# Mutating a minibinder against the immunity protein Imm1

The target was the immunity protein Imm1 from Actinomycetes, or possibly one domain of it: MRAVFDFESGRSPLLVSTHDELSELVARVIALSEGETIPSIVEIGVDAENPYAFPALQAGIGPESGFVYELWNPSRATAGDPEAGGTVLFDYSAHAQEIPARHVVPLSTVRSVLTAYLDHGGFIPADFPALQVVED

The starting design was an 80-residue minibinder: MRRYKFVMRPDGTLIAVPTKNKELIQRLLNEGYRVVARLSSDDIEESLASRLEFRGFEEESKEVDEDEEVIIVKVKPVER

The two are predicted to dock like this:
């Protein structure tokens, strides 16, 4: 998979092909945000000649929690507490984004979604427990 | 603040579309566009320019369609 989370990776995307490399990506994004007030959003895609044939992800990765939006048709998002109100801030390209709190999940859940994306070549199973269909 | 989807084709055409316009988004998907970003913005032209810079792209041209409330850009990679 390809990941973009900073200015440098926007020009030369980070390539991730193993679970160890995925763990290193997560750790690097968390470390990048340590001097910041809010965690960062990572753009994720398939490392393919035609990446548009595959779903893209926006993943917010904080030290304890985050979220995933799957940019497909239909779109899916991580299923947190359905009764949670309000929003949580994440940084996207130097702009704060208000993410509905009902999509914020533990970091371990974010890791499981990204692992499924890697293991399934970008096509996370339709019945994956952590994701729910969302309307936009 | 309004929510947008950025949709893009391999030829370098990117369109910022309000998420509420589901009919236009579906038409663009049928024309070969794919969603590349989802974000909220009070100043969509600035947010678009910022993402292009972040991704290492230059704007070749821009068209603002006030009736559809979309921004259409042609982009190219920045020279290194």
């Amino acid at each position: 998979m390809r990941a973009v989370f900073d200015f440098e990776s926007g020009r030369s995307p980070l390539l991730v092909s193993t679970h160890d490399e995925l763990s290193e990506l997560v750790a690097r994004v968390i470390a990048l945000s340590e001097g910041e007030t809010i965690p960062s959003i990572v753009e994720i895609g398939v490392d393919a000649e035609n990446p548009y044939a595959f779903p893209a992800l926006q993943a917010g990765i904080g030290p304890e929690s985050g979220f995933v939006y799957e940019l497909w048709n239909p779109s899916r998002a991580t299923a947190g507490d359905p009764e949670a109100g309000g929003t949580v801030l994440f940084d996207y390209s130097a702009h704060a984004q208000e993410i509905p709190a009902r999509h914020v999940v533990p970091l371990s859940t974010v890791r499981s979604v990204l692992t499924a994306y890697l293991d399934h070549g970008g096509f996370i199973p339709a019945d994956f427990p952590a994701l729910q269909v969302v309307e936009d | 603040m309004r929510r947008y989807k950025f949709v893009m084709r391999p030829d370098g055409t990117l369109i910022a579309v309000p998420t509420k316009n589901k009919e236009l988004i579906q038409r663009l998907l049928n024309e070969g566009y794919r969603v590349v970003a989802r974000l909220s913005s009070d100043d969509i032209e600035e947010s678009l320019a910022s993402r292009l810079e972040f991704r290492g792209f230059e704007e070749e041209s821009k068209e603002v369609d006030e009736d559809e409330e979309v921004i259409i850009v042609k982009v190219k990679p920045v020279e290194r």

The site centred on target strands bearing Gln58, Tyr69, Leu71, Tyr92, His95 and Gln97. In the starting model, the binder's third strand lay along this surface, hydrogen-bonding through its backbone to Gln58 and Gln97. Its second helix faced the target's Glu43, Ser93 and N-terminal residues, while other parts reached the target's Tyr52 and acidic tail, Glu135 and Asp136. All structures and binding outcomes here were computed, and none was measured at the bench. Each round introduced mutations into the best design so far.

1. The first variant changed valine 35 to phenylalanine, arginine 38 to lysine and phenylalanine 54 to tyrosine; its predicted affinity roughly matched that of the starting design, which was retained. On the third strand, Phe35 still rested on the target's Leu71. Lys38 kept the backbone bond to the target's Gln58 but gave up the salt bridge to Asp136, as did the binder's Lys5. On the second helix, Tyr54 exchanged the target's Phe5 for Ala94. The bridges to Asp136 therefore seemed dispensable, at least in this combination.

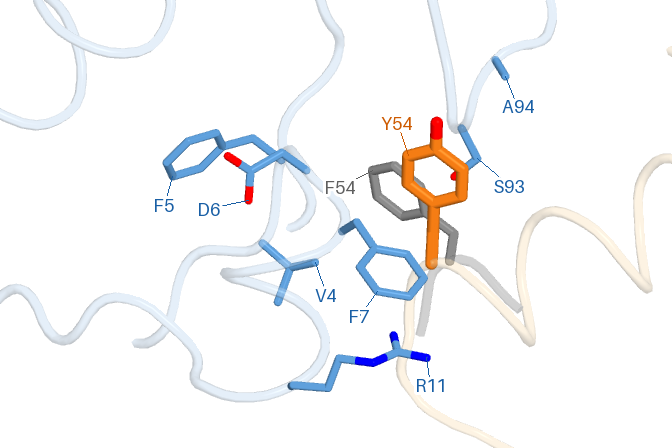
Phenylalanine 54 to tyrosine near the target's Phe5, Asp6, Ser93 and Ala94, with the old side chain gray, the new one orange and target residues blue. In every panel, a dashed line is a polar contact in that particular model; the text goes by what most predictions agree on, which may be fewer bonds.

2. Next to the starting design, a variant with lysine 5 to arginine, arginine 9 to glycine and arginine 34 to asparagine was predicted to bind far worse. It could not be placed reliably on the target. Previously, Lys5 had paired with the target's Asp136, Arg9 had grazed Tyr52, and Arg34 had lain against Tyr52 and Trp72. Asparagine may have been too short to cover those rings, or glycine may have loosened the first strand, but the effects could not be separated.

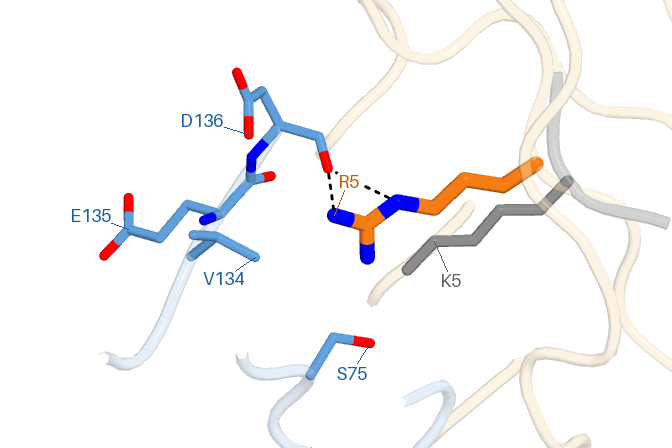
Lysine 5 to arginine, with the target's Val134, Glu135 and Asp136.

3. With alanine 37 to isoleucine and phenylalanine 54 to histidine, the computed verdict was a large impairment. Ala37, on the third strand, had sat against the target's Tyr92, whereas the larger isoleucine only brushed that ring, Gln58 and Leu71. His54 made hydrogen bonds to the target's Ser93 and Asp6 backbone, but the binder's Arg51 lost its bond to Tyr92. Crowding at 37 and added polarity at 54 were both plausible causes.

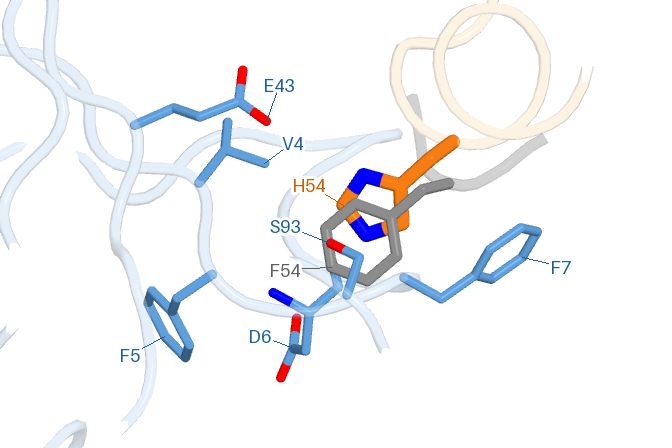
Phenylalanine 54 to histidine, with the target's Asp6, Phe7 and Ser93.

4. Valine 36 to lysine, made alone, decreased the predicted affinity. Both side chains reached from the third strand to the target's Tyr52, so the change in contacts lay elsewhere: the binder's Lys5 left Asp136, and its Arg3 came close to the target's similarly charged Arg102. New bonds from the binder's Ser40 to the target's Glu98 did not compensate. A long side chain may have fitted less well here than compact, strand-favoring valine.

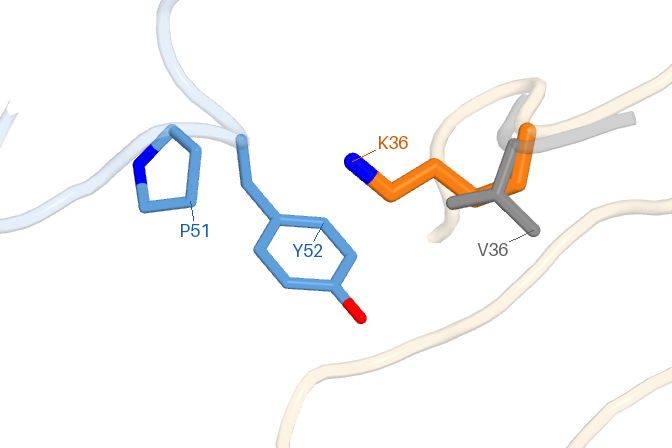
Valine 36 to lysine, beside the target's Pro51 and Tyr52.

5. Next to the starting design, the variant with methionine 8 to glutamine and leucine 39 to valine bound better in the prediction. Gln8, on the first strand, kept methionine's contact with the target's Tyr52 and added a hydrogen bond to it. Val39 still leaned on the target's Tyr92, with a branched side chain well suited to a strand. The binder's Met1 and Arg3 now reached the target's Glu98 and Pro100, while Lys5 let go of Asp136. Either mutation could have been responsible, and both were carried forward.

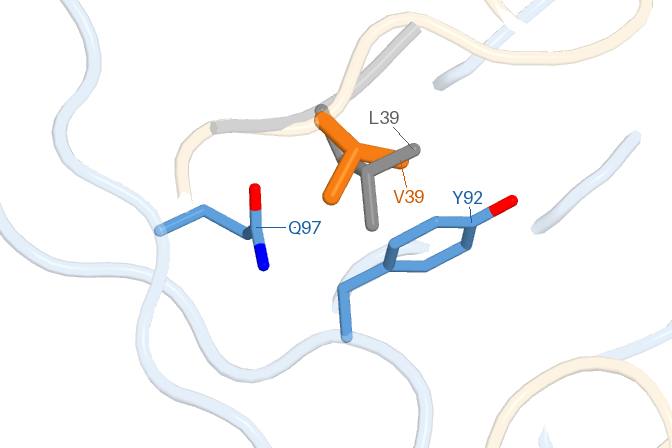
Leucine 39 to valine, with the target's Tyr92 and Gln97.

6. When serine 40 to leucine, arginine 51 to phenylalanine and glutamate 53 to leucine were introduced, the predicted result was weaker binding. Leu40 kept the backbone bond to the target's Gln97 but lost serine's other bonds to Gln97 and Glu98. On the second helix, Phe51 still touched the target's Tyr92, but could replace neither arginine's hydrogen bond to it nor the salt bridge to Glu43. Leu53 stayed against the target's Phe7. Hydrophobic contact seemed a poor exchange for these polar pairings.

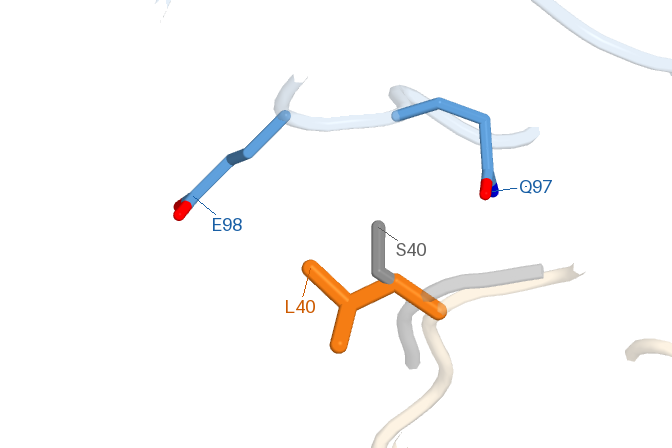
Serine 40 to leucine, with the target's Gln97 and Glu98.

7. Valine 36 to phenylalanine sharply decreased the predicted affinity relative to the best design so far, and left no dependable model of the complex. The valine had made only glancing contact with the target's Tyr52, Leu71 and Tyr92. Together with the lysine in round 4, this suggested limited room at 36: a side chain with little contact did not necessarily have space to grow.

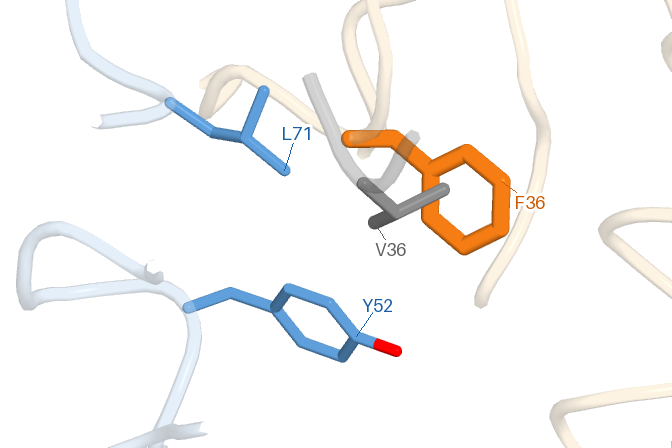
Valine 36 to phenylalanine, with the target's Tyr52 and Leu71.

8. Next to the best design so far, the serine 47 to methionine variant was predicted to bind better. From the second helix, serine had scarcely reached the target's His95, but methionine lay against both His95 and Tyr92. The binder's Ser50 also gained a hydrogen bond to His95. A flexible, nonpolar side chain probably filled spare space beside the two rings. Since nothing else was mutated, the gain belonged to Met47, which was kept.

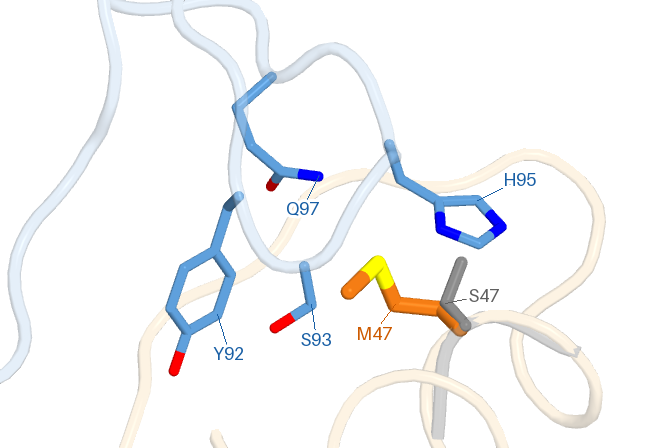
Serine 47 to methionine, with the target's Tyr92 and His95.

9. With valine 35 to threonine, arginine 51 to lysine and arginine 55 to lysine, the computed verdict was severe impairment. No trustworthy binding arrangement emerged. Val35 had covered the target's Leu71, and both arginines had formed salt bridges with Glu43, with Arg51 also bonding to Tyr92. Lysine preserves the charge but lacks arginine's broad hydrogen-bonding group, and threonine puts a hydroxyl on a nonpolar contact. Any of the three might have mattered.

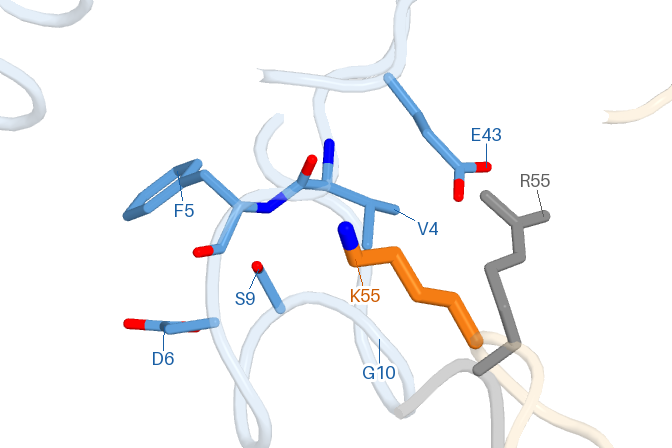
Arginine 55 to lysine, with the variant laid onto the earlier design's pose near the target's Val4 and Glu43.

10. Glutamate 46 to arginine greatly decreased the predicted affinity. The binder settled into a different pose, in which Arg46 had no stable partner on the target. The glutamate, on the second helix, had only skimmed the target's His95, so the local contacts did not explain such a large change.

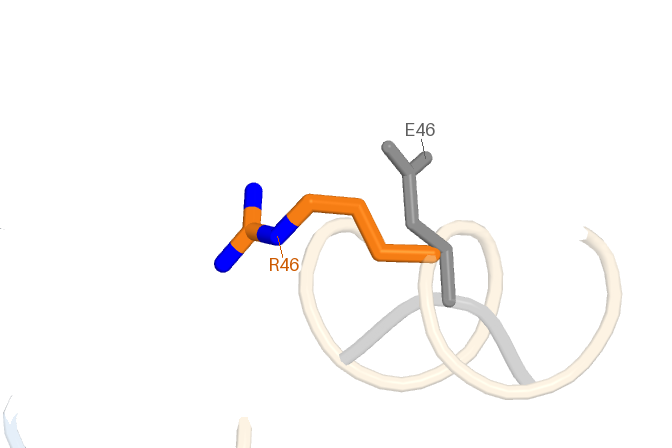
Glutamate 46 to arginine, with the old binder laid onto the new pose and no target residue close enough to draw.

11. Next to the best design so far, a variant combining threonine 19 to serine with glutamate 46 to arginine was predicted to bind about equally well, and was not adopted. Ser19, in a loop, lost threonine's faint contact with the target's Asp136, while Arg46 rested on His95. The interface could evidently accommodate this arginine, which cast doubt on reading round 10 as a simple rejection of positive charge.

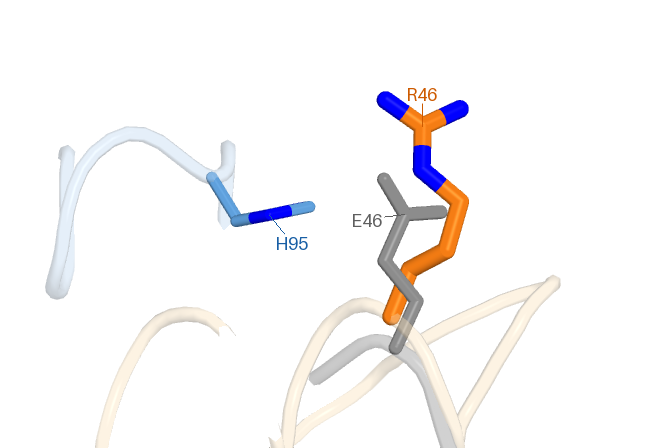
Glutamate 46 to arginine, beside the target's His95.

12. When valine 39 to glutamine was introduced, the predicted result was a large impairment. Glutamine still touched the target's Tyr92 and also reached Gln97, but gained no hydrogen bond. Farther away, the binder's Met1, Lys22 and Gln26 lost contacts with the target's Glu98, Glu135 and Asn73, respectively. Leucine and valine had both served here, so the likely cost was an unsatisfied amide in a nonpolar spot.

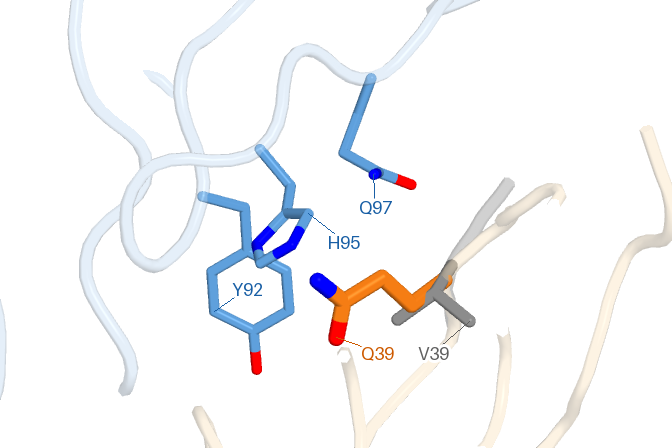
Valine 39 to glutamine, with the target's Tyr92, His95 and Gln97.

13. This round combined glutamate 46 to arginine, alanine 49 to leucine and phenylalanine 54 to methionine; predicted affinity roughly matched the best design so far, which stayed in place. Arg46 grazed the target's His95, and position 49 had no lasting target contact with either side chain. Met54 lay against the target's Asp6 and Ser93 as phenylalanine had, suggesting that this contact did not require a ring.

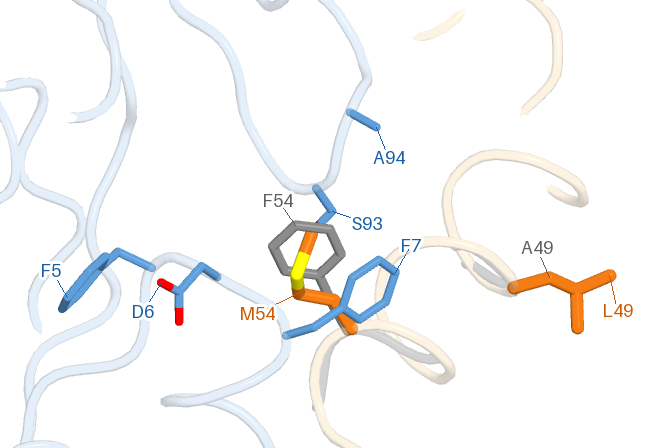
Phenylalanine 54 to methionine and alanine 49 to leucine, with the target's Asp6, Phe7 and Ser93.

14. Next to the best design so far, the variant with glutamate 46 to arginine, serine 50 to aspartate and phenylalanine 54 to methionine bound about as well in the prediction, and was set aside. Asp50 kept serine's hydrogen bond to the target's His95 but lost the one to the Ser93 backbone. Arg46 touched His95, and Met54 extended to the target's Phe7 and made a backbone bond to Arg11. The binder's Ser40 lost bonds to Gln97 and Glu98, so gains and losses may have cancelled.

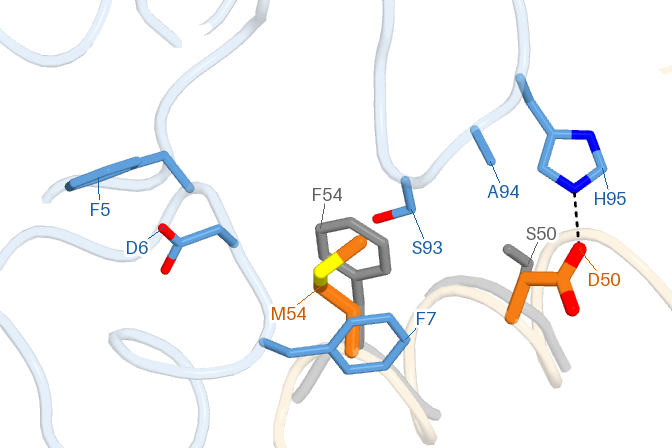
Phenylalanine 54 to methionine and serine 50 to aspartate, with the target's Asp6, Phe7, Ser93 and His95.

15. With glutamate 46 to aspartate, the computed verdict was essentially no change, and glutamate stayed. The shorter acid formed a hydrogen bond to the target's His95, but the binder's Ser50 lost its own bond to that residue. The histidine appeared simply to have changed partners.

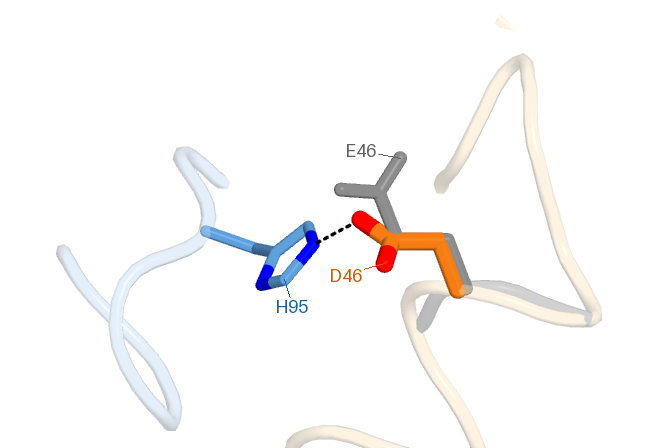
Glutamate 46 to aspartate, beside the target's His95.

16. Arginine 34 to phenylalanine, serine 40 to threonine and arginine 51 to tyrosine together decreased the predicted affinity. Phe34 stayed on the target's Tyr52 but lost Trp72 and arginine's hydrogen bonds to the backbone of the target's Pro51 and Phe54. Tyr51 touched Tyr92 without bonding to it or bridging to Glu43. Thr40 preserved most of serine's bonding. As in round 6, a ring seemed an inadequate substitute for arginine's polar tip, although no mutation was isolated.

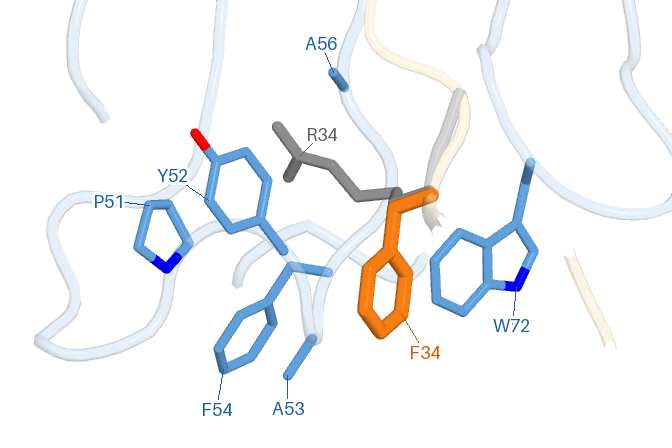
Arginine 34 to phenylalanine, with the target's Pro51, Tyr52, Phe54 and Trp72.

17. Next to the best design so far, the variant with serine 40 to threonine, phenylalanine 54 to methionine and valine 70 to isoleucine was predicted to bind better, and all three were kept. Thr40 held the backbone bond to the target's Gln97 and the bond to the Glu98 backbone. Met54 retained Asp6 and Ser93, while position 70, on the fifth strand, remained clear of the target. The contacts did not account for the gain. Threonine's preference for strands or better internal packing by isoleucine might have contributed.

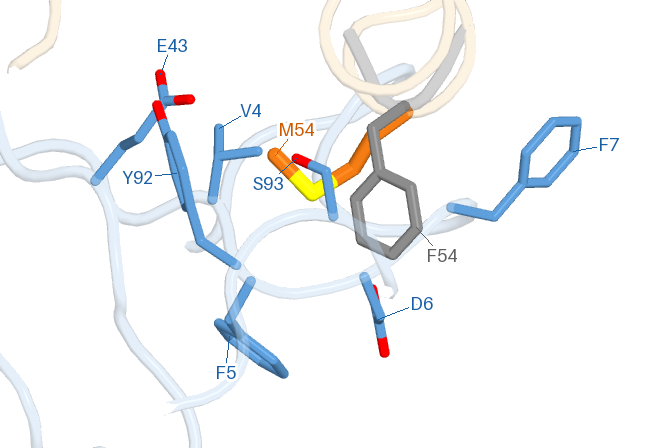
Phenylalanine 54 to methionine, with the target's Asp6 and Ser93.

The round 17 design was the best overall, with a confidently modelled interface and far better predicted binding than the start. It carried Gln8, Val39, Thr40, Met47, Met54 and Ile70: MRRYKFVQRPDGTLIAVPTKNKELIQRLLNEGYRVVARVTSDDIEEMLASRLEMRGFEEESKEVDEDEEIIIVKVKPVER

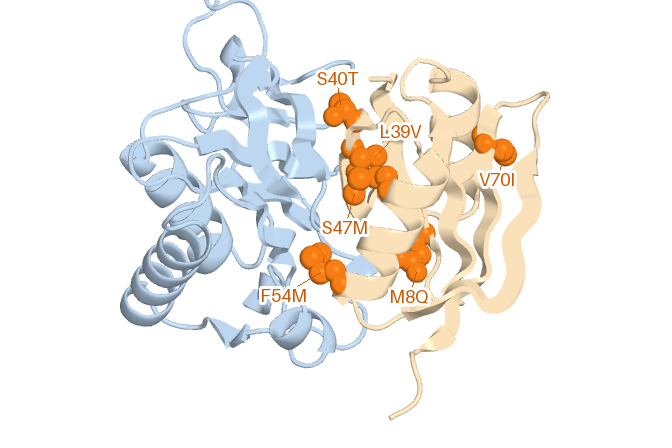
The final complex, with the target pale blue, the binder pale orange and side chains that differ from the start as orange spheres.

Against this target, the predictions favored a binder strand anchored by backbone hydrogen bonds from positions 38 and 40 to the target's Gln58 and Gln97, with serine or threonine at 40. They favored nonpolar side chains at 35, facing the target's Leu71, and around its Tyr92: alanine at 37, valine at 39 and methionine at 47, the last being the only gain traced to a single mutation.

Arginines at 51 and 55 paired with the target's Glu43, and arginine at 34 lay along its Tyr52 loop. Every variant replacing one of these had weaker predicted binding, though always with other mutations present. Methionine or phenylalanine suited position 54, and a small hydrogen-bonding residue at 50 suited the target's His95. Position 46 was mostly permissive, apart from the unexplained result with arginine alone, and salt bridges to the target's Asp136 appeared optional. The clearest things to avoid, according to the predictions, were a long or bulky side chain at 36 and a polar one such as glutamine at 39.